Nanobody variants against the UvrC GIY-YIG domain

The target is the GIY-YIG domain of UvrABC system protein C from Coxiella burnetii.

Target sequence: TGSGVYQIQDAQGKVIYVGKARNLQKRVSSYFRRQLDSKTQAMMAQVQSIQTTITRNENEALLLEASFIKQFRPRYNV

Starting nanobody (both chains are numbered sequentially): EVQLVESGGGVVQPGGSLRLSCAASGFDFSKRYMSWVRQAPGKGPEWVSSILSDGSNKYYADSVKGRFTISRDNSKNTLYLQMNSLRPEDTALYYCAREPTPLLRDIQKSSQGTLVTVSS

Predicted structure:
Amino acid sequence: TGSGVYQIQDAQGKVIYVGKARNLQKRVSSYFRRQLDSKTQAMMAQVQSIQTTITRNENEALLLEASFIKQFRPRYNV
Amino acid sequence: EVQLVESGGGVVQPGGSLRLSCAASGFDFSKRYMSWVRQAPGKGPEWVSSILSDGSNKYYADSVKGRFTISRDNSKNTLYLQMNSLRPEDTALYYCAREPTPLLRDIQKSSQGTLVTVSS
């Protein structure tokens, strides 16, 4: 419902994608609702869990997303 | 090879409840997220719910939130869907699947579905 950052994790606990959204619940559920392109489908075949972090606003989400991408270097973030 | 066997469907009145089961074999169930997909007569497939591999994250279509509960038992290789407060629009053939929005053709390679009819 709120803005923030999500982390998609595989079975080994490795963060394989980081994203941000204005509405975390809507963005995360969208991965399950419709046909995905082949890269996204390959990523979702590995998913074990998705962790969300609610932030106070979109600017905070942007900064946190960048920090997580730098920290984790996720496979599916280009 | 990969088989997904659904059960628990039937005919029920509006407001009723059913619990669907899906027995999985031929793959490592505990490492894959699982989904329920349904197809109403004359309609395309509709995603209903997904559960991530460790059972910790669950997701639902808006049309079923608050009424349906997805669960899994990785020790039994079984996926469940508890359906409460059933409505006529829930009438459909229900499939379990390893993919979030699979083509029905691909779902049907491994699964025959279980029919749920909600009718007064």

All structures and outcomes here are computational predictions, assessed at the binding interface rather than measured.

1. What does Ser53→Pro/Gln108→Arg do to the starting nanobody? Prediction: It ranks better and becomes the working design. In the binder's CDR2 loop, Ser53 rests against target Gln48, whereas Pro53 also reaches Val47, although binder Asp54 loses its contact with Gln48. Proline's compact nonpolar ring may suit the valine and stiffen the loop. Binder position 108 has no consistent contact in either form, but its contribution cannot be separated out.

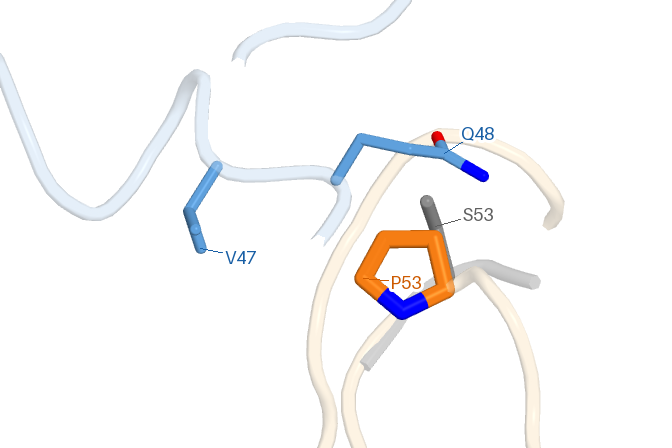
Ser53→Pro beside target Val47 and Gln48, with the old side chain gray, the new one orange and the target's residues blue. Each close-up shows one of several predicted models, with close polar atoms joined by dashes; the discussion ignores those that don't recur across predictions.

2. How does Pro53→Gly/Pro102→Leu/Leu103→Asn compare with the working design? Prediction: It is probably inferior by the score and is set aside. Gly53 replaces proline's packing with a backbone hydrogen bond to target Gln48. In CDR3, Leu102 gains contacts with target Arg34 and Gln35, while position 103 still only grazes Gln35. Further hydrogen bonds form elsewhere, but they may not repay the lost packing, which includes binder Tyr33 against target Val47 and binder Pro100 against target Phe32.

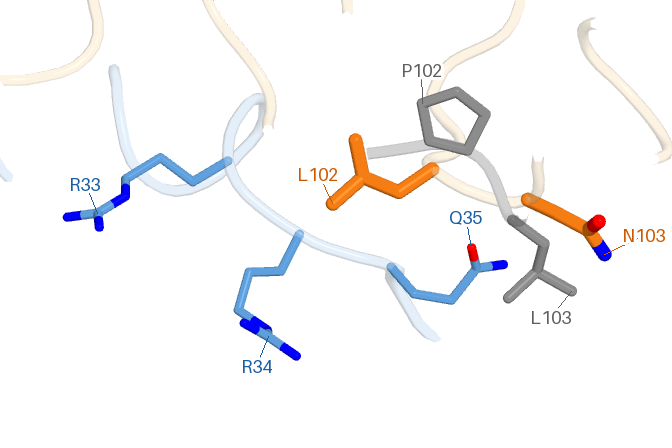
Pro102→Leu/Leu103→Asn near target Arg33, Arg34 and Gln35.

3. What follows from Pro53→Gly/Thr101→Ser? Prediction: The pair is expected to reduce affinity and is not kept. Gly53 again bonds to the backbone of target Gln48, and position 101 stays peripheral. Despite other new contacts, both the proline's packing and that of binder Leu52 on target Val47 and Gln48 disappear. Loosening this patch is a plausible cause.

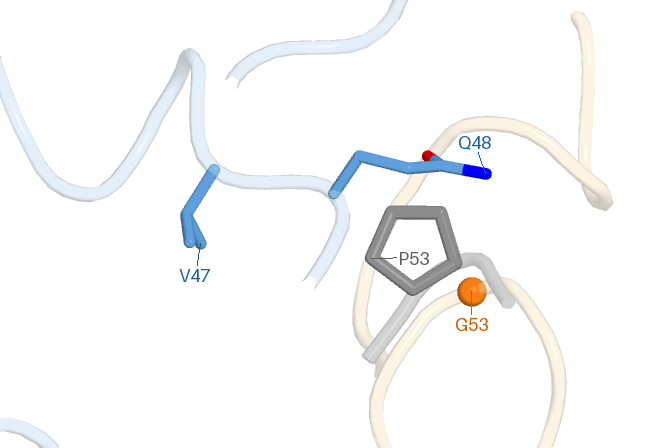
Pro53→Gly with target Val47 and Gln48.

4. Where does Tyr33→Gly/Pro53→Asn rank? Prediction: It ranks far worse, so the working design stands. Tyr33, in CDR1, normally covers target Phe32, Met44 and Val47, and Pro53 adjoins the same hydrophobic patch. Removing the aromatic ring and adding a polar amide could leave that surface poorly matched. The candidate has no reliable modelled pose, so its new contacts are unknown.

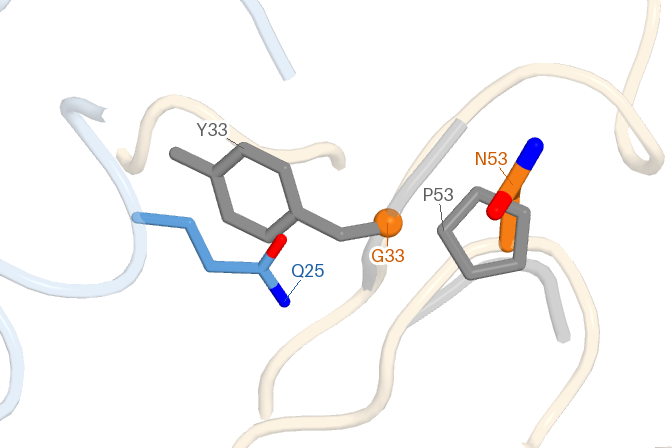
Tyr33→Gly/Pro53→Asn with target Gln25, the earlier binder overlaid on the candidate's pose.

5. What happens with Pro102→Leu/Leu103→Asn when Pro53 stays? Prediction: The effect is about neutral, and the edits are not adopted. Leu102 only brushes target Arg33, Arg34 and Gln35, and Asn103 has no lasting contact. Gains elsewhere include a salt bridge from binder Asp62 to target Arg33 and a hydrogen bond from binder Thr101 to target Gln35. Reduced packing on target Phe32, Ala45 and Val47 may cancel them.

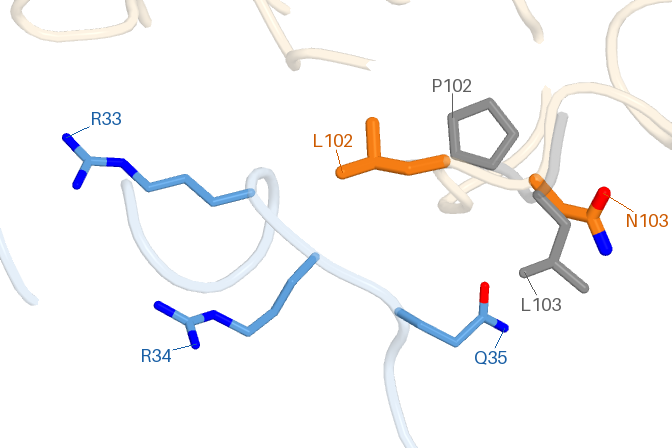
Pro102→Leu/Leu103→Asn alongside target Arg33, Arg34 and Gln35.

6. How does Leu52→Gly/Pro100→Val fare? Prediction: This candidate is predicted to bind far more weakly and is dropped. Binder Leu52 spans target Phe32 and the stretch from Val47 to Ile50, while Pro100 also meets Phe32. Glycine cannot fill the leucine's space, which likely matters, but the new arrangement is uncertain and Val100 may share the blame.

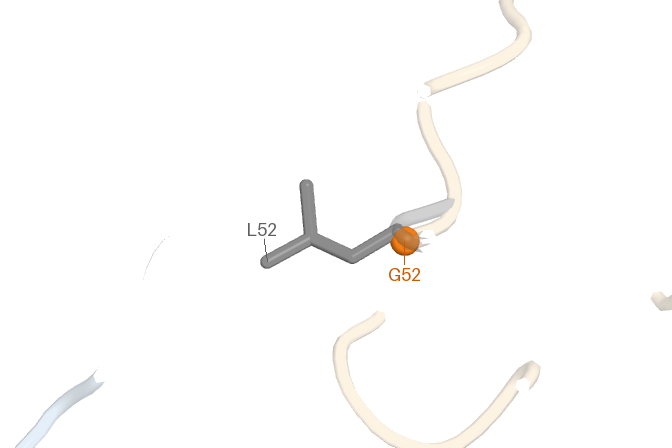
Leu52→Gly, with the earlier binder overlaid on the candidate's pose and no target residue near enough to draw.

7. What is the effect of Lys31→Arg/Pro53→Tyr? Prediction: It is strongly deleterious, and neither edit is retained. Binder Lys31 only skims target Ala45 and Val47, and arginine preserves its charge. Tyrosine is much larger than the proline lying against target Val47 and Gln48. Crowding there seems likely, although no dependable pose is available to show it.

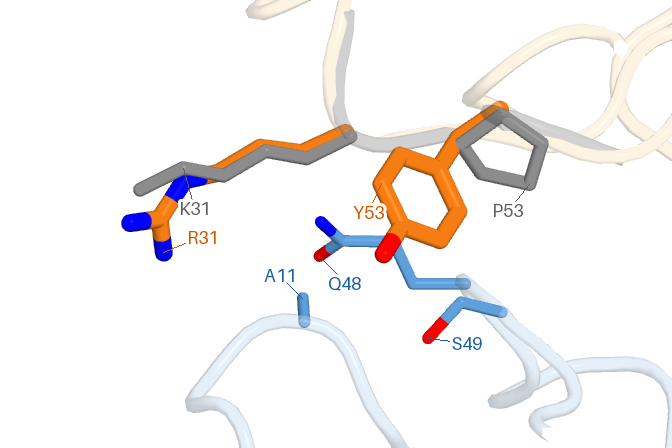
Lys31→Arg/Pro53→Tyr with target Ala11, Gln48 and Ser49, the earlier binder overlaid on the candidate's pose.

8. How does the nanobody respond to Pro53→Trp/Asn57→Met? Prediction: Affinity is expected to fall sharply, leaving the working design unchanged. Tryptophan brings a bulky ring to the site beside target Val47 and Gln48. Methionine lacks the amide with which binder Asn57 hydrogen-bonds to the backbone of target Ile50. Either change could explain why the complex cannot be modelled with confidence.

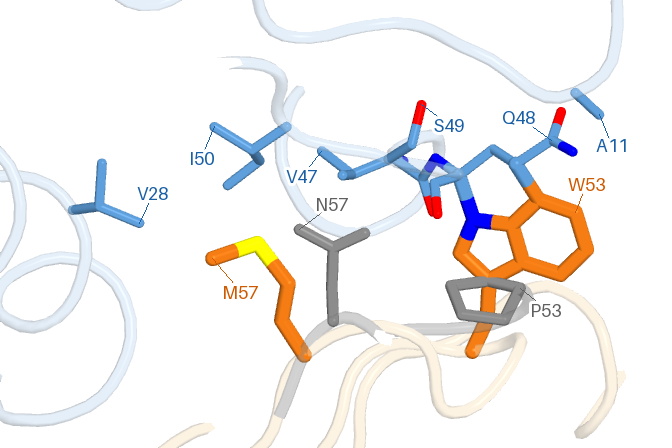
Pro53→Trp/Asn57→Met with target Ala11, Val28 and Val47 through Ile50.

9. What does Pro53→Gly/Asp106→Glu do? Prediction: It ranks about the same, and the working design keeps Pro53 and Asp106. Gly53 trades packing for a backbone hydrogen bond to target Gln48, while position 106 makes no regular contact before or after. Binder Ser30, Arg32 and Asp54 gain interactions, but Pro100 leaves target Phe32. Glycine thus appears tolerable here, with a result that depends on the accompanying edits.

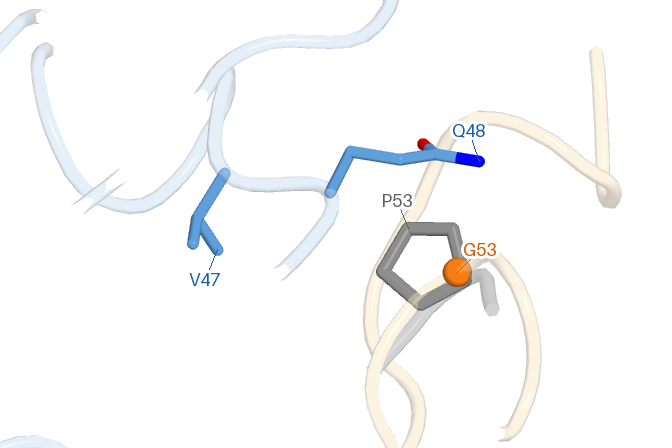
Pro53→Gly next to target Val47 and Gln48.

10. Where does Arg32→Val/Pro53→Leu place? Prediction: By the score it is far inferior, and it is discarded. Binder Arg32 lies against target Ala45, which the shorter valine may not reach. Leucine is nonpolar like proline, but it projects farther and lacks the ring's backbone restraint, so it may fit poorly beside target Val47 and Gln48. Without a trustworthy pose, both explanations remain tentative.

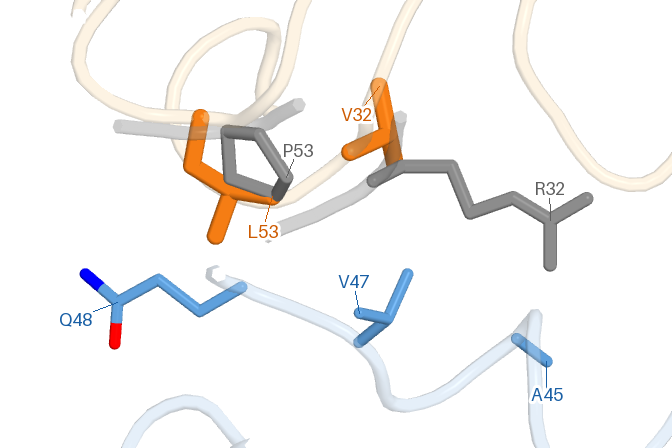
Arg32→Val/Pro53→Leu with target Ala45, Val47 and Gln48.

11. What comes of Tyr33→Trp/Asn57→Lys? Prediction: Much weaker binding is expected, so both edits are left behind. Tryptophan is still aromatic but may be too large for the tyrosine's place among target Phe32, Met44 and Val47. Lysine substitutes a long, charged chain for the short amide that bonds to target Ile50. The modelled placement is too uncertain to distinguish these effects.

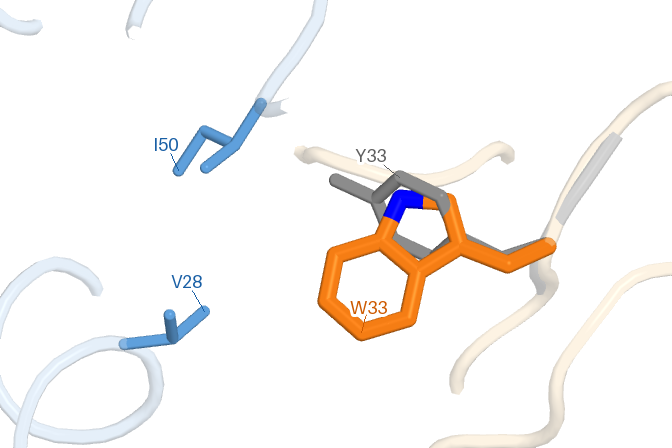
Tyr33→Trp with target Val28 and Ile50, the earlier binder overlaid on the candidate's pose.

12. How does Pro100→Asn/Leu103→Asn compare? Prediction: The pair is slightly beneficial and enters the working design. Asn100 preserves proline's contact with target Phe32, adds Leu36, and hydrogen-bonds to the target backbone at Tyr31 and Arg34. Position 103 gives up a faint contact with target Gln35, and binder Leu52 loses target Val47. An amide that can both pack and pair with backbone plausibly explains the gain, though Asn100 is not tested alone.

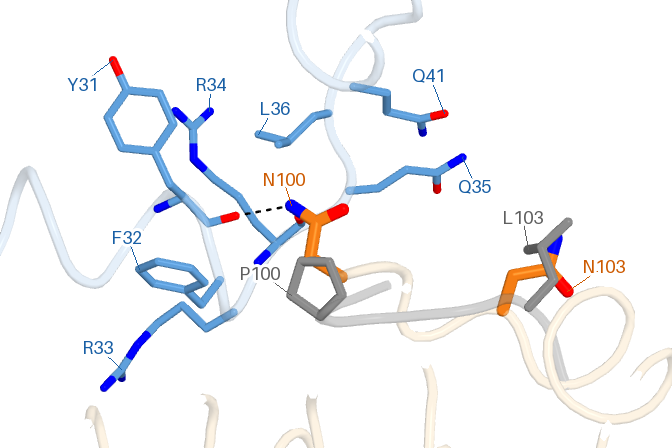
Pro100→Asn/Leu103→Asn with target Tyr31 through Leu36 and Gln41.

13. What results from Ser50→Ile/Asn100→Ile? Prediction: The candidate ranks far worse and is not carried forward. Binder Ser50 and Asn100 both touch target Phe32, so two branched isoleucines could crowd its ring. Ile100 also cannot make the amide's hydrogen bonds. No convincing pose emerges, suggesting that added hydrophobicity cannot stand in for fit.

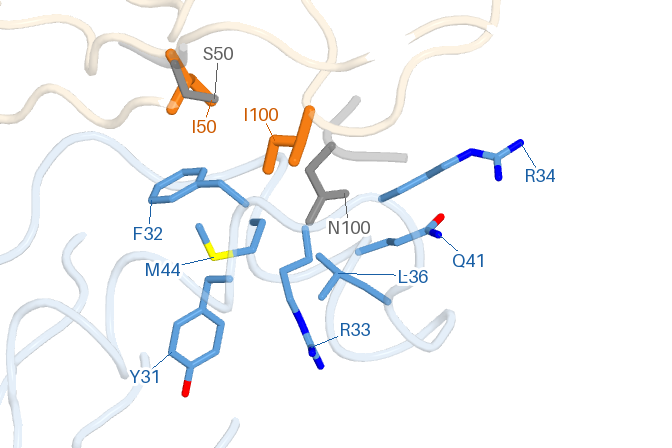
Ser50→Ile/Asn100→Ile with target Tyr31 through Arg34, Leu36, Gln41 and Met44.

14. How does Ser56→Ile/Pro102→Leu/Ile107→Leu fare? Prediction: It is predicted to bind far more tightly and becomes the working design. Leu102 lies against target Arg34, whose side chain has a nonpolar stem, whereas Pro102 meets Gln35. Positions 56 and 107 have no persistent contact in either form. Binder Leu52 regains target Val47, and binder Asp54 touches target Ser49 and pairs backbone to backbone with Gln48, while binder Arg32 loses target Ala45. A better-seated CDR2 may contribute, but the contacts do not reveal which edit is responsible, and Leu102 brings no net gain in candidates 2 and 5.

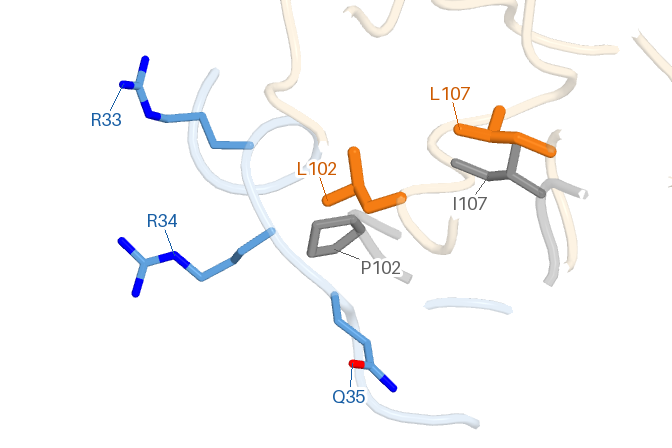
Pro102→Leu/Ile107→Leu with target Arg33, Arg34 and Gln35.

Candidate 14 is the best overall and ranks far better than the start. It carries Ser53→Pro/Ser56→Ile/Pro100→Asn/Pro102→Leu/Leu103→Asn/Ile107→Leu/Gln108→Arg, and its interface is modelled with confidence.

Final sequence: EVQLVESGGGVVQPGGSLRLSCAASGFDFSKRYMSWVRQAPGKGPEWVSSILPDGINKYYADSVKGRFTISRDNSKNTLYLQMNSLRPEDTALYYCARENTLNLRDLRKSSQGTLVTVSS

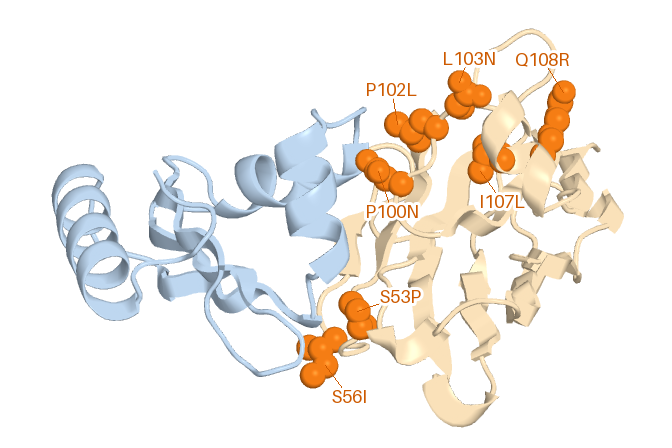
The whole final complex, with the target pale blue, the binder pale orange and side chains that differ from the start as orange spheres.

The predictions favor a binder that surrounds target Phe32 and follows the stretch from Val47 to Ile50. Aromatic binder residues Tyr33, Trp47 and Tyr59 meet the phenylalanine alongside the small Ser50, and hydrophobic Leu52 links the two patches. Binder position 53 appears to need a compact residue, preferably proline, with the Asp54 backbone pairing with target Gln48. In CDR3, the favored combination is a small amide at 100, able to bond to the target backbone, and leucine at 102 against target Arg34.

The predictions disfavor candidates that cut binder Tyr33 or Leu52 down to glycine, enlarge Tyr33 to tryptophan, put Asn, Leu, Tyr or Trp at 53, or introduce branched hydrophobic residues at 32, 50 or 100. Those replacing binder Asn57 with Met or Lys also rank poorly, although its hydrogen bond is not among the final contacts. Because every candidate combines edits, these preferences are firmer for the combinations than for any single residue.